# Designing a minibinder against a DUF3168 domain-containing protein

The target is a DUF3168 domain-containing protein from Nonomuraea.

Target sequence: MTWLDSRPLVNAIIAVVDAALPNTIGVYWGGAPQGVAVPYAVLYPDVGMESPADRSLSDDVPNDLLFQVTSVGSTAEQAVLVADKVAAALLDAVPAVAGRRVRPIRHEGSQPVRRDDVSTELFFATAQFLARSEAA

Starting binder sequence: NRAIRRLRRQIRFTQRQLAFLELYKRNGGDGGDDERYAQVRYFVNLRRSKGATPEQAYRAYERYALDQLEWLRRQLRRELRQ

Predicted structure:
């Protein structure tokens, strides 16, 4: 499997988040358009990496997708609010992907909200999730 | 033991971002639409849109990623002591 083969799973994950969030919160893949209004969330998958170290978790899981979600707000509270909504949408979600059995998405970790040192009007709340799947 | 595995995965992810930053810099900030650079590209472009030079944007991302690594490594050490 190449990094591009993860696109259907990525699209399904984006759809889960997008469906669960208010229309006023943008959800973006790999970057946000310049000038997009806060609040929003940006997803960054770990493409092209199957982790041999993760084989200890399951002998039958050849395809782990670790991804990060950066939730962006104009205050720390707004960034955390978006992050909480994203986590609520993703935790235990089972994205539908043709030809694959996707396990419930797991939360891997979160970092404290922080203000950007260049874009000082922006706050970032970052969390990591794992989407494990296998051929159905 | 699951907490340790999760932290190690997060550390590896962050280490890869730093490696991608170095490749991105060597390519003059021209990674095209290669998704390996997605996070680096987002943060660099965001900072560039606020007036940072390429070099300032690269250093700011490096600091961000190194701070993440430091925090993750502290959590890992804490878990290993339990």
């Amino acid at each position: 499997m190449t990094w591009l083969d993860s696109r259907p799973l990525v699209n399904a994950i984006i759809a889960v988040v997008d469906a669960a969030l208010p229309n006023t919160i943008g959800v973006y893949w790999g970057g946000a358009p310049q000038g997009v209004a806060v609040p929003y969330a940006v997803l960054y998958p770990d493409v092209g990496m199957e982790s041999p170290a993760d084989r200890s978790l399951s002998d039958d899981v050849p395809n782990d997708l670790l991804f990060q979600v950066t939730s962006v707000g104009s205050t720390a509270e707004q960034a955390v609010l978006v992050a909480d909504k994203v986590a609520a949408a993703l935790l235990d979600a089972v994205p539908a992907v043709a030809g694959r059995r996707v396990r419930p998405i797991r939360h891997e970790g979160s970092q404290p909200v922080r203000r950007d040192d260049v874009s000082t009007e922006l706050f970032f709340a970052t969390a990591q999730f794992l989407a494990r799947s296998e051929a159905a | 033991n699951r907490a340790i595995r999760r932290l190690r995965r997060q550390i590896r992810f962050t280490q890869r971002q730093l490696a991608f930053l170095e490749l991105y810099k060597r390519n003059g900030g021209d990674g095209g639409d290669d998704e390996r650079y997605a996070q680096v590209r987002y943060f660099v472009n965001l900072r560039r849109s606020k007036g940072a030079t390429p070099e300032q944007a690269y250093r700011a991302y490096e600091r961000y990623a190194l701070d993440q690594l430091e925090w993750l490594r502290r959590q890992l050490r804490r878990e290993l002591r339990q």

All structures and binding outcomes described here are computed predictions, not measurements.

## Step 1: Y64F

With Y64F, in the binder's third helix, predicted affinity is higher. Removing the hydroxyl costs a hydrogen bond to target Thr126, but the ring still lies against target Arg114, and a backbone hydrogen bond to that residue appears. Binder Asp67 loses its salt bridge, while binder Gln68 gains hydrogen bonds to target Gln68, Arg114 and Thr126. The hydroxyl may have been obstructing this polar network. This design becomes the current lead.

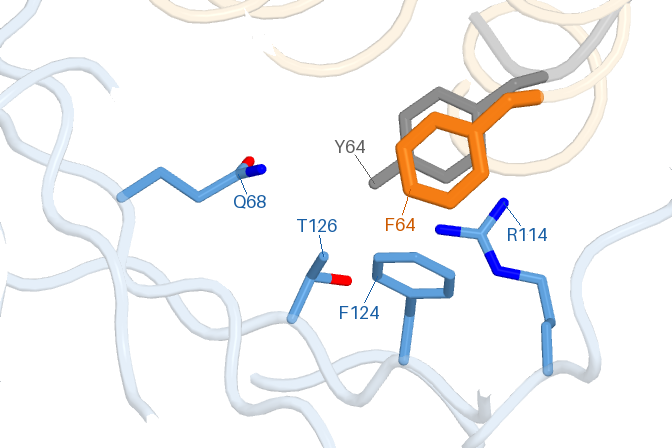
Y64F, with the old side chain gray, the new one orange, and target Gln68, Arg114, Phe124 and Thr126 blue. Only one of the repeated predictions is pictured each time, with dashes for its possible hydrogen bonds; the text goes by what most predictions agree on, which may be fewer bonds.

## Step 2: R2E and R16H

The design carrying R2E and R16H, both in the first helix, is predicted to bind more tightly. Binder Glu2 makes no lasting contact, but it removes a positive charge near target Arg106. Binder His16 trades a salt bridge with target Asp46 for a hydrogen bond and rests against target Gly48. Less repulsion or a closer fit could account for the gain, and both replacements are carried forward.

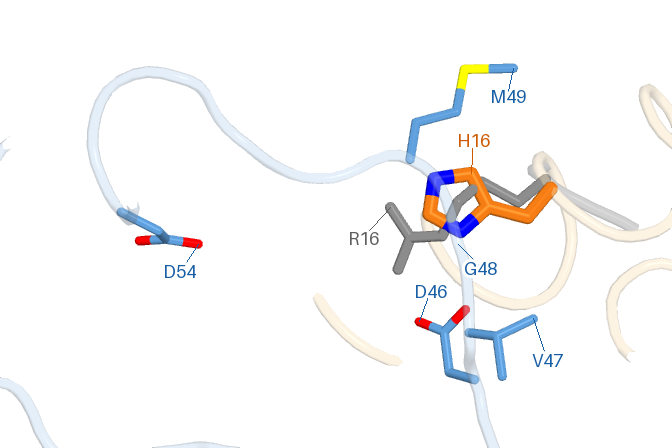
R16H beside target Asp46, Val47, Gly48 and Met49.

## Step 3: K50R and W71Y

Predicted binding is essentially unchanged by K50R in the second helix together with W71Y in the third. Like the lysine, binder Arg50 touches target Ser119 and pairs with Glu121. The smaller ring of binder Tyr71 covers target Gln111 and Pro112 but no longer reaches Ser110. Both replacements largely preserve the local chemistry, and neither is kept.

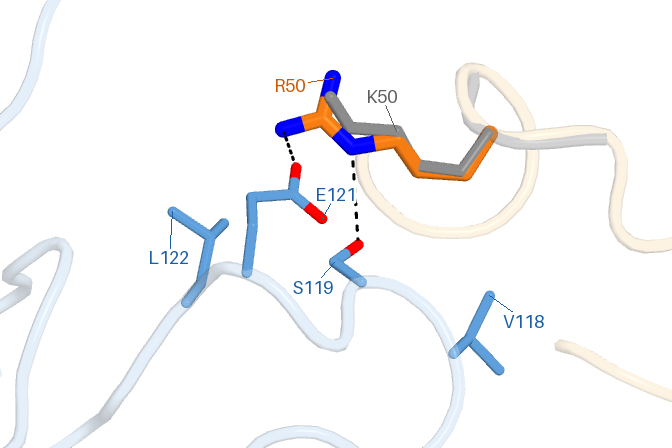
K50R near target Ser119 and Glu121.

## Step 4: K50Y

K50Y leaves predicted affinity about where it was. Binder Tyr50 lies against target Ser119 and Glu121, with a hydrogen bond to the glutamate in place of the salt bridge. These contacts may make up for the lost charge pairing. The current lead retains Lys50.

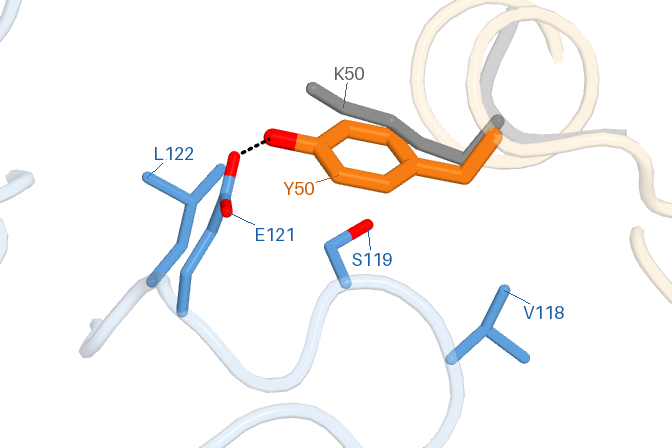
K50Y against the target loop bearing Val118, Ser119, Glu121 and Leu122.

## Step 5: R9N

R9N, in the first helix, is computed to be roughly neutral. Binder Arg9 forms a salt bridge with target Glu108, whereas the asparagine hydrogen-bonds to it and touches target Leu66. Binder Arg5, a helical turn away, takes over the salt bridge, which may cushion the change. The replacement is not adopted.

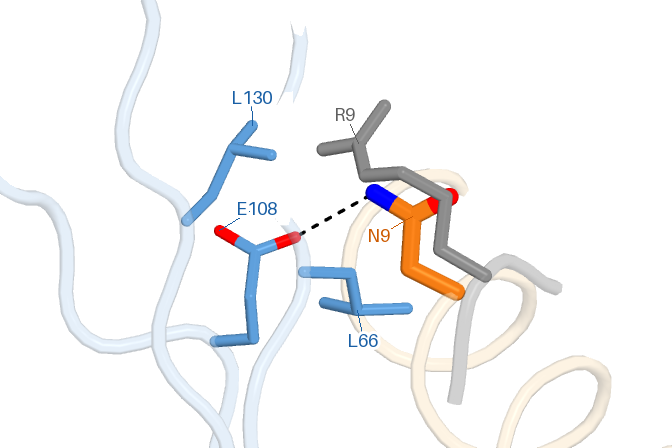
R9N with target Leu66, Glu108 and Leu130.

## Step 6: F20H

Predicted binding is improved by F20H, further along the first helix. Binder Phe20 simply rests on target Gly48. Histidine offers a ring with polar nitrogens, and it hydrogen-bonds to that glycine's backbone while contacting target Met49. This may explain the gain, although other contacts shift too, with binder Phe43 now reaching target Thr70. His20 joins the current lead.

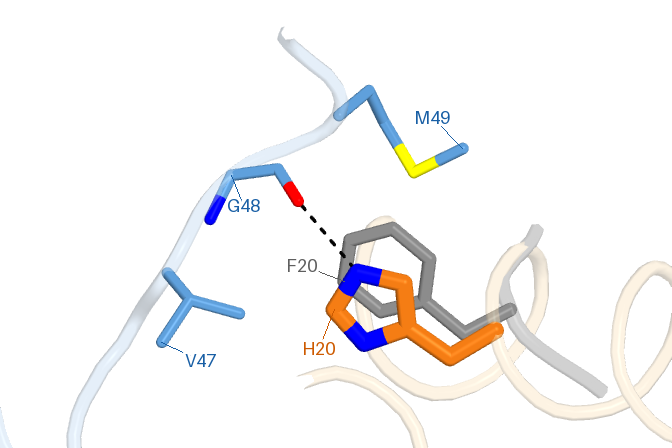
F20H alongside target Val47, Gly48 and Met49.

## Step 7: E2R, H16R, K50R and W71Y

When E2R, H16R, K50R and W71Y are combined, predicted affinity is much lower. Binder Arg16 regains the salt bridge to target Asp46 but gives up histidine's packing against target Gly48 and Met49. Nearby, binder Ala19 loses its contact and His20 its hydrogen bond. Binder Arg2 has no stable partner, and positions 50 and 71 keep theirs. A loosened grip by the first helix is a plausible cause, though no single replacement can be blamed. All are discarded.

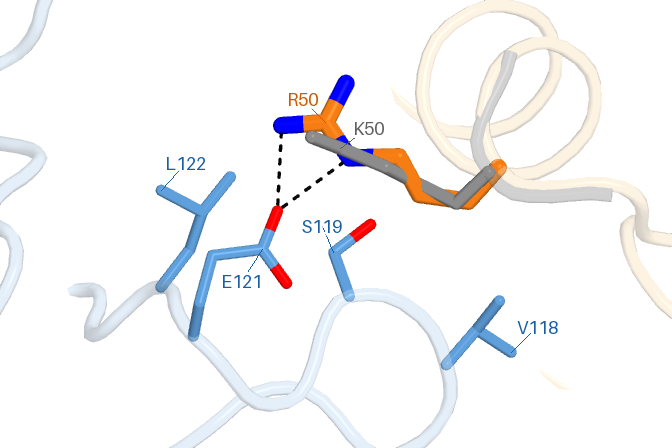
K50R beside target Val118, Ser119, Glu121 and Leu122.

## Step 8: Q10M and L46F

With Q10M in the first helix and L46F in the second, the binder is predicted to bind far more weakly. Binder Met10 keeps glutamine's contacts with target Glu108 and Gln128 and adds Gly109. Binder Phe46 still meets target Leu122, but binder Lys50, one turn along, loses target Ser119 and Glu121. The bulkier ring may displace that target loop, although its effect cannot be separated from the methionine's. The current lead stands.

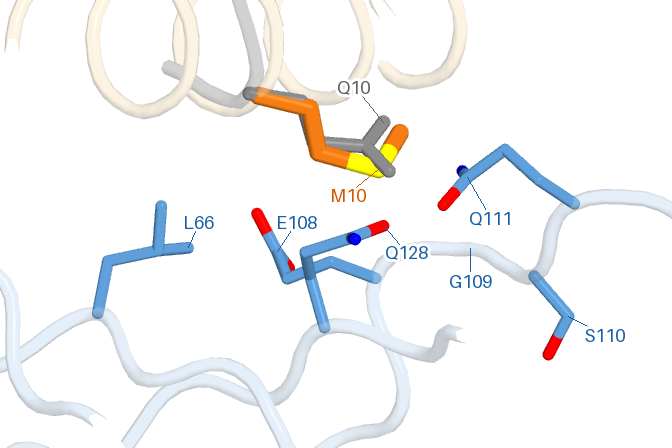
Q10M among target Glu108, Gly109, Gln111 and Gln128.

## Step 9: E35L, A38L, Q39L and A52L

The set E35L, A38L and Q39L in the second helix, plus A52L in the following loop, is computed to be strongly unfavorable. Binder position 35 moves from target Trp3 to Val47, binder Leu38 presses on target Gly30 and Pro45, and binder Leu52 stays on target Val118. Binder Leu39 touches target Tyr44 but lacks glutamine's hydrogen bond to it. These contacts do not clearly explain so large a loss, though added bulk may hinder the helix from seating. None of the leucines is kept.

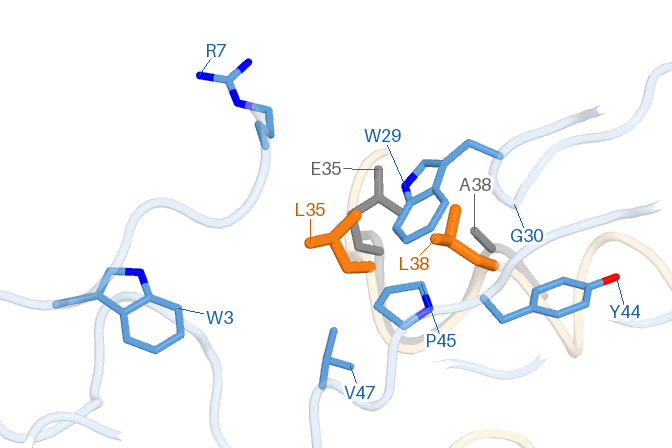
E35L and A38L near target Trp3, Gly30, Pro45 and Val47.

## Step 10: H20F, Q39A, F43E and D67A

Predicted affinity is higher with H20F, Q39A, F43E and D67A, which span all three helices. Binder Ala39 loses the side-chain hydrogen bond to target Tyr44, but its backbone now bonds to that of target Gly30, suggesting a closer approach. Binder Glu43 supplies a hydrogen bond to target Tyr44, giving up phenylalanine's packing against target Val42, Tyr44, Thr70 and Phe124.

Binder Phe20 exchanges histidine's contacts for target Val47, and binder Ala67 only grazes target Arg114. Meanwhile, binder Phe13 extends onto target Pro45 and Phe67. The gain belongs to the combination, which becomes the current lead even though it reverses step 6.

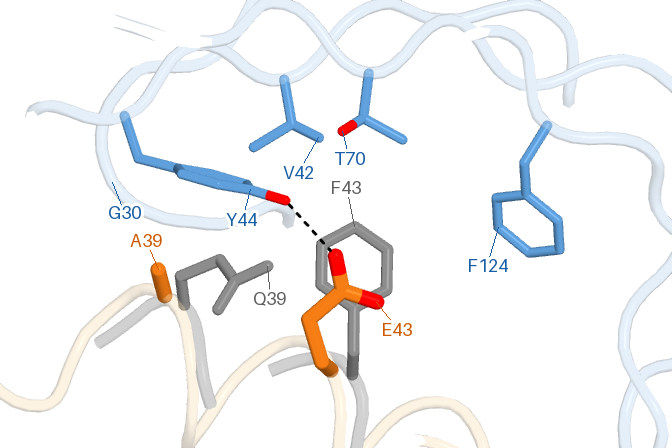
F43E and Q39A with target Gly30, Val42, Tyr44, Thr70 and Phe124.

## Step 11: H16R and A39Q

Making H16R and A39Q leaves predicted binding about the same. Binder Arg16 forms a salt bridge with target Asp46 and, unlike in step 7, stays against target Gly48 and Met49. Binder Gln39 still touches target Tyr44 but loses the backbone bond to Gly30. Neither His16 nor Ala39 appears indispensable here, but the current lead keeps both.

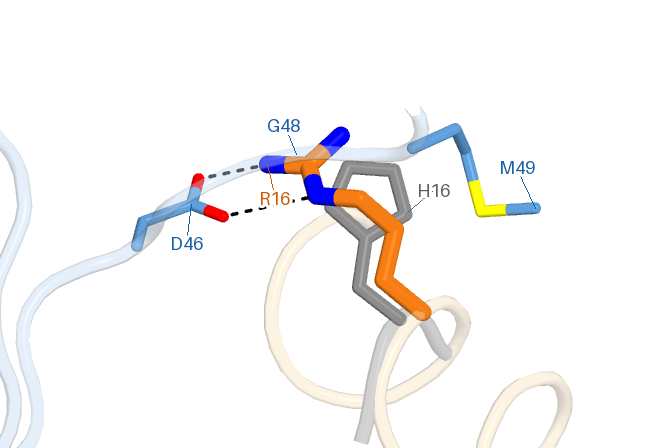
H16R next to target Asp46, Gly48 and Met49.

## Step 12: L23Q

L23Q, late in the first helix, has little effect on predicted affinity. Neither leucine nor glutamine makes a persistent contact with the target, which probably explains why polarity matters little here. Binder Leu23 stays.

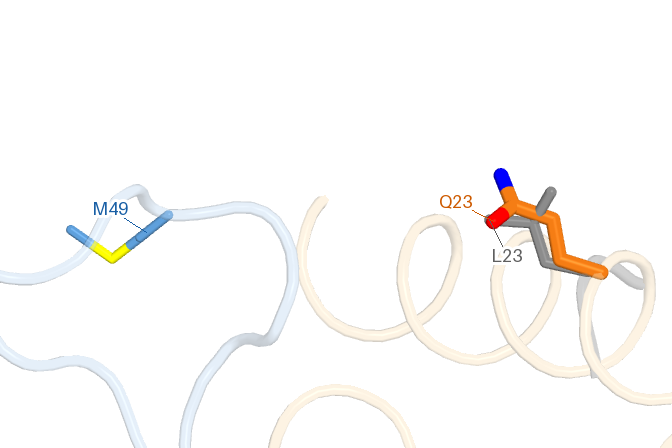
L23Q shown with target Met49.

## Step 13: R6A and Y42H

Together, R6A in the first helix and Y42H in the second are computed to be about neutral. Binder Ala6 still touches target Glu108. Binder His42 preserves tyrosine's packing against target Gly31, Ala32 and Tyr40, and the hydrogen bond to Tyr40. It trades target Val42 for Tyr44 and adds a bond to the Ala32 backbone. One polar ring seems able to stand in for another, but the current lead is unchanged.

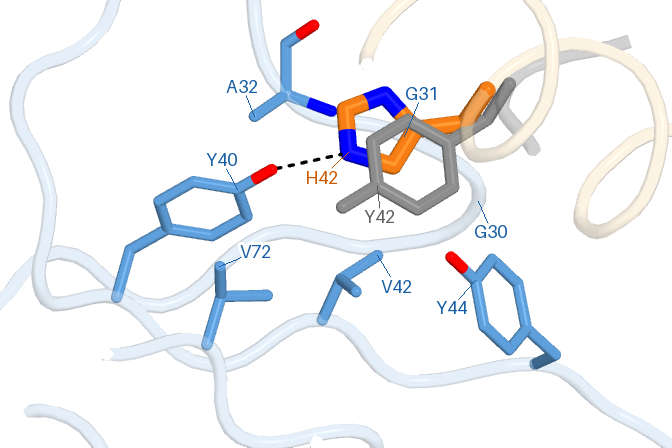
Y42H among target Gly31, Ala32, Tyr40, Val42 and Tyr44.

## Step 14: R9L, E43R, R47K and Q56R

Predicted binding is reduced by R9L, E43R, R47K and Q56R, spread over the three helices. Binder Leu9 forfeits the salt bridge to target Glu108. Binder Arg43 leaves target Tyr44 for Phe124 and Asp116, an aspartate that binder Lys47 also pairs with, as Arg47 did. Binder Arg56 settles on target Val118. A shared salt bridge may be poor compensation for the polar contacts lost, but the causes are not isolated. The set is dropped.

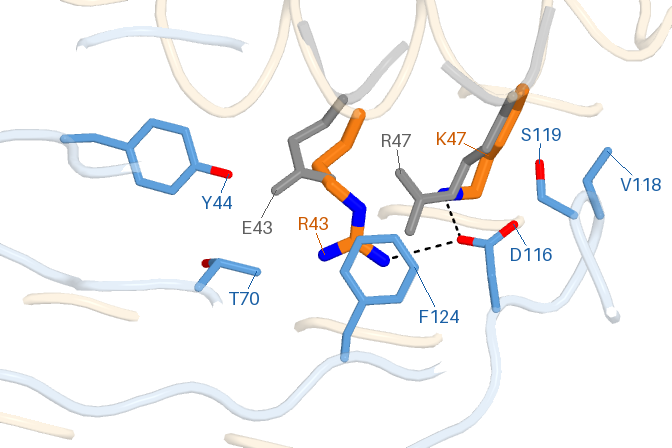
R47K and E43R near target Tyr44, Asp116, Val118 and Phe124.

## Step 15: R6K and Q68N

The variant with R6K and Q68N is predicted to bind about as tightly as the current lead. Binder Lys6 stays on target Glu108 and adds a hydrogen bond to the His107 backbone. In the third helix, the shorter binder Asn68 keeps hydrogen bonds to target Arg114 and Thr126 but loses the one to target Gln68. Gains and losses may offset each other, and neither replacement is retained.

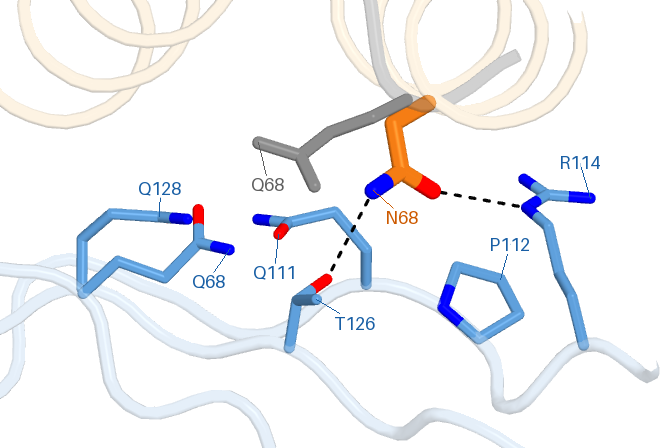
Binder Q68N facing target Gln68, Gln111, Arg114 and Thr126.

## Step 16: L46D

With L46D alone, predicted affinity is far lower. Binder Leu46 sits against the hydrophobic side chains of target Leu122 and Phe124. Aspartate loses both and merely brushes target Tyr40. A short, charged side chain probably leaves this patch unfilled and is costly to remove from water. The current lead keeps its leucine.

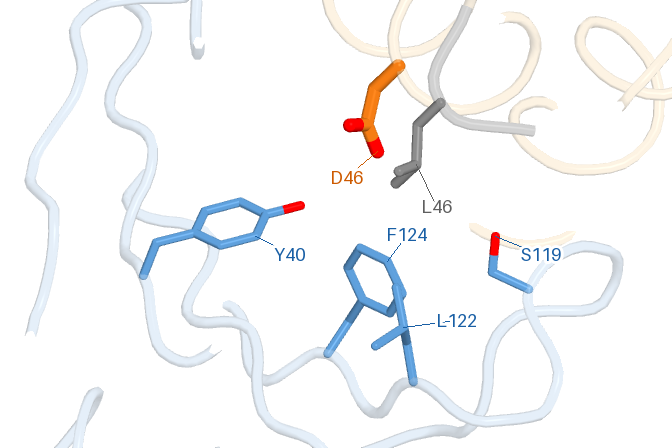
L46D with target Tyr40, Leu122 and Phe124.

## Step 17: A52G and W71F

Predicted binding is practically unchanged after A52G and W71F. Without a methyl group, binder Gly52 loses touch with target Val118. Binder Phe71 covers target Gln111 and Pro112 but not Ser110, as tyrosine did in step 3, so a smaller aromatic ring seems sufficient. Neither replacement is carried forward.

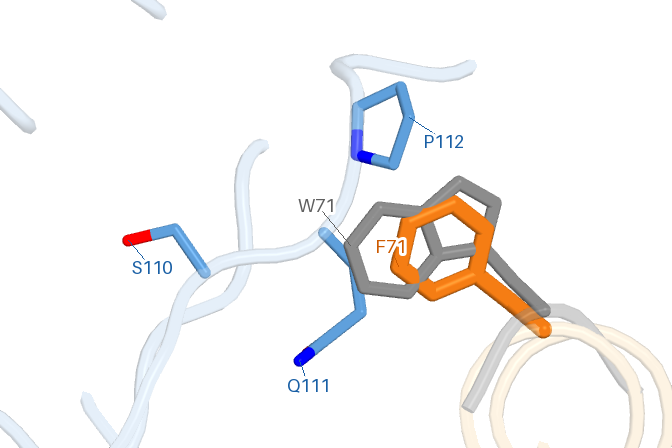
W71F over target Ser110, Gln111 and Pro112.

## Step 18: F13Y

F13Y, in the middle of the first helix, makes little difference to predicted affinity. Binder Tyr13 retains contact with target Asp46, Leu66 and Gln68 while losing Tyr44, Pro45 and Phe67. The contacts common to both rings may be the ones that matter most. Phe13 remains in the current lead.

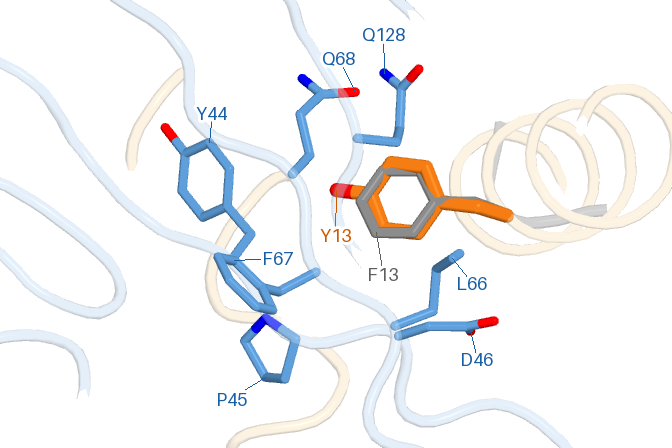
F13Y among target Tyr44, Pro45, Asp46, Leu66, Phe67 and Gln68.

## Step 19: R6K, F13Q, F64L and W71L

A binder bearing R6K, F13Q, F64L and W71L is predicted to bind much more weakly. Binder Gln13 keeps only target Leu66 from phenylalanine's broad footprint. Binder Leu64 holds target Arg114 but loses Phe124 and Thr126, and binder Leu71 scarcely reaches target Gln111 and Pro112. Binder Lys6 behaves as in step 15, so lost aromatic packing is the likelier cause, although each ring's share is unknown. The replacements are rejected.

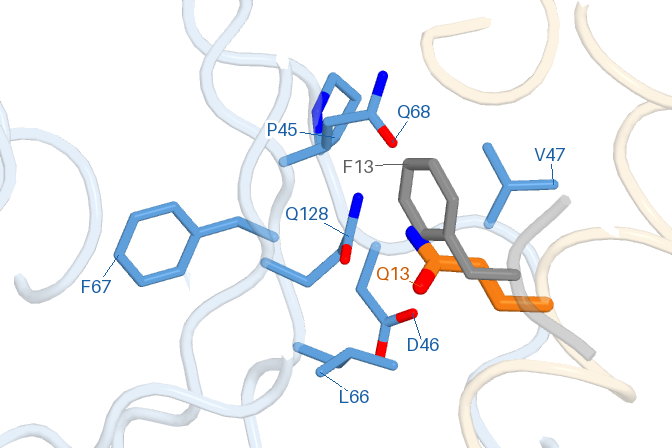
F13Q near target Pro45, Asp46, Leu66, Phe67 and Gln68.

## The final design

The best design is the lead from step 10, which differs from the start by R2E, R16H, Q39A, F43E, Y64F and D67A. Its predicted affinity is much higher than that of the starting binder, and its interface is modelled with confidence.

Final binder sequence: NEAIRRLRRQIRFTQHQLAFLELYKRNGGDGGDDERYAAVRYEVNLRRSKGATPEQAYRAYERFALAQLEWLRRQLRRELRQ

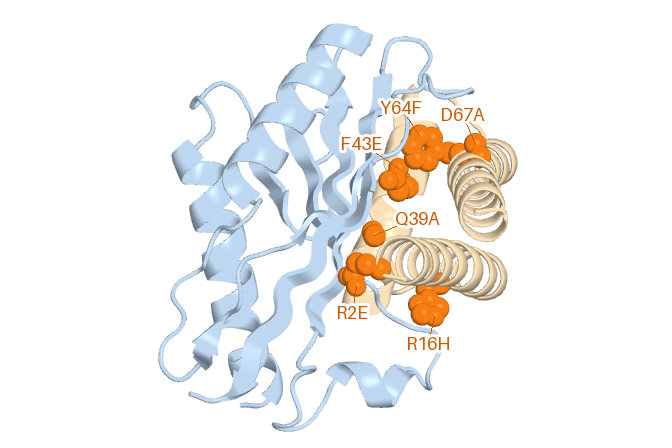
The final complex, with the target pale blue, the binder pale orange, and side chains that differ from the start as orange spheres.

## What this target wants from a binder

The predictions favor leucine at binder position 46, against target Leu122 and Phe124, and aromatic rings at binder positions 13, 64 and 71. Phenylalanine or tyrosine at 13 covers target Asp46, Leu66 and Gln68. Phenylalanine is preferred to tyrosine at 64, beside target Arg114, while tryptophan, tyrosine or phenylalanine can serve at 71.

Polar contacts surround this packing. In the best model, binder Arg9, Arg47, Lys50 and Arg63 pair with target Glu108, Asp116, Glu121 and Asp117, respectively, though hydrogen-bonding substitutes are tolerated at 9 and 50. A polar ring suits binder position 42, and an amide suits 68. Binder Glu2 with His16, and Ala39 with Glu43, are supported only as parts of larger changes.

The predictions argue against aspartate at binder position 46 and against removing the rings at 13, 64 and 71 together. They also disfavor the combinations that put phenylalanine at 46, several leucines along the second helix, or arginine at both 2 and 16, as well as the one pairing leucine at 9 with arginine at 43.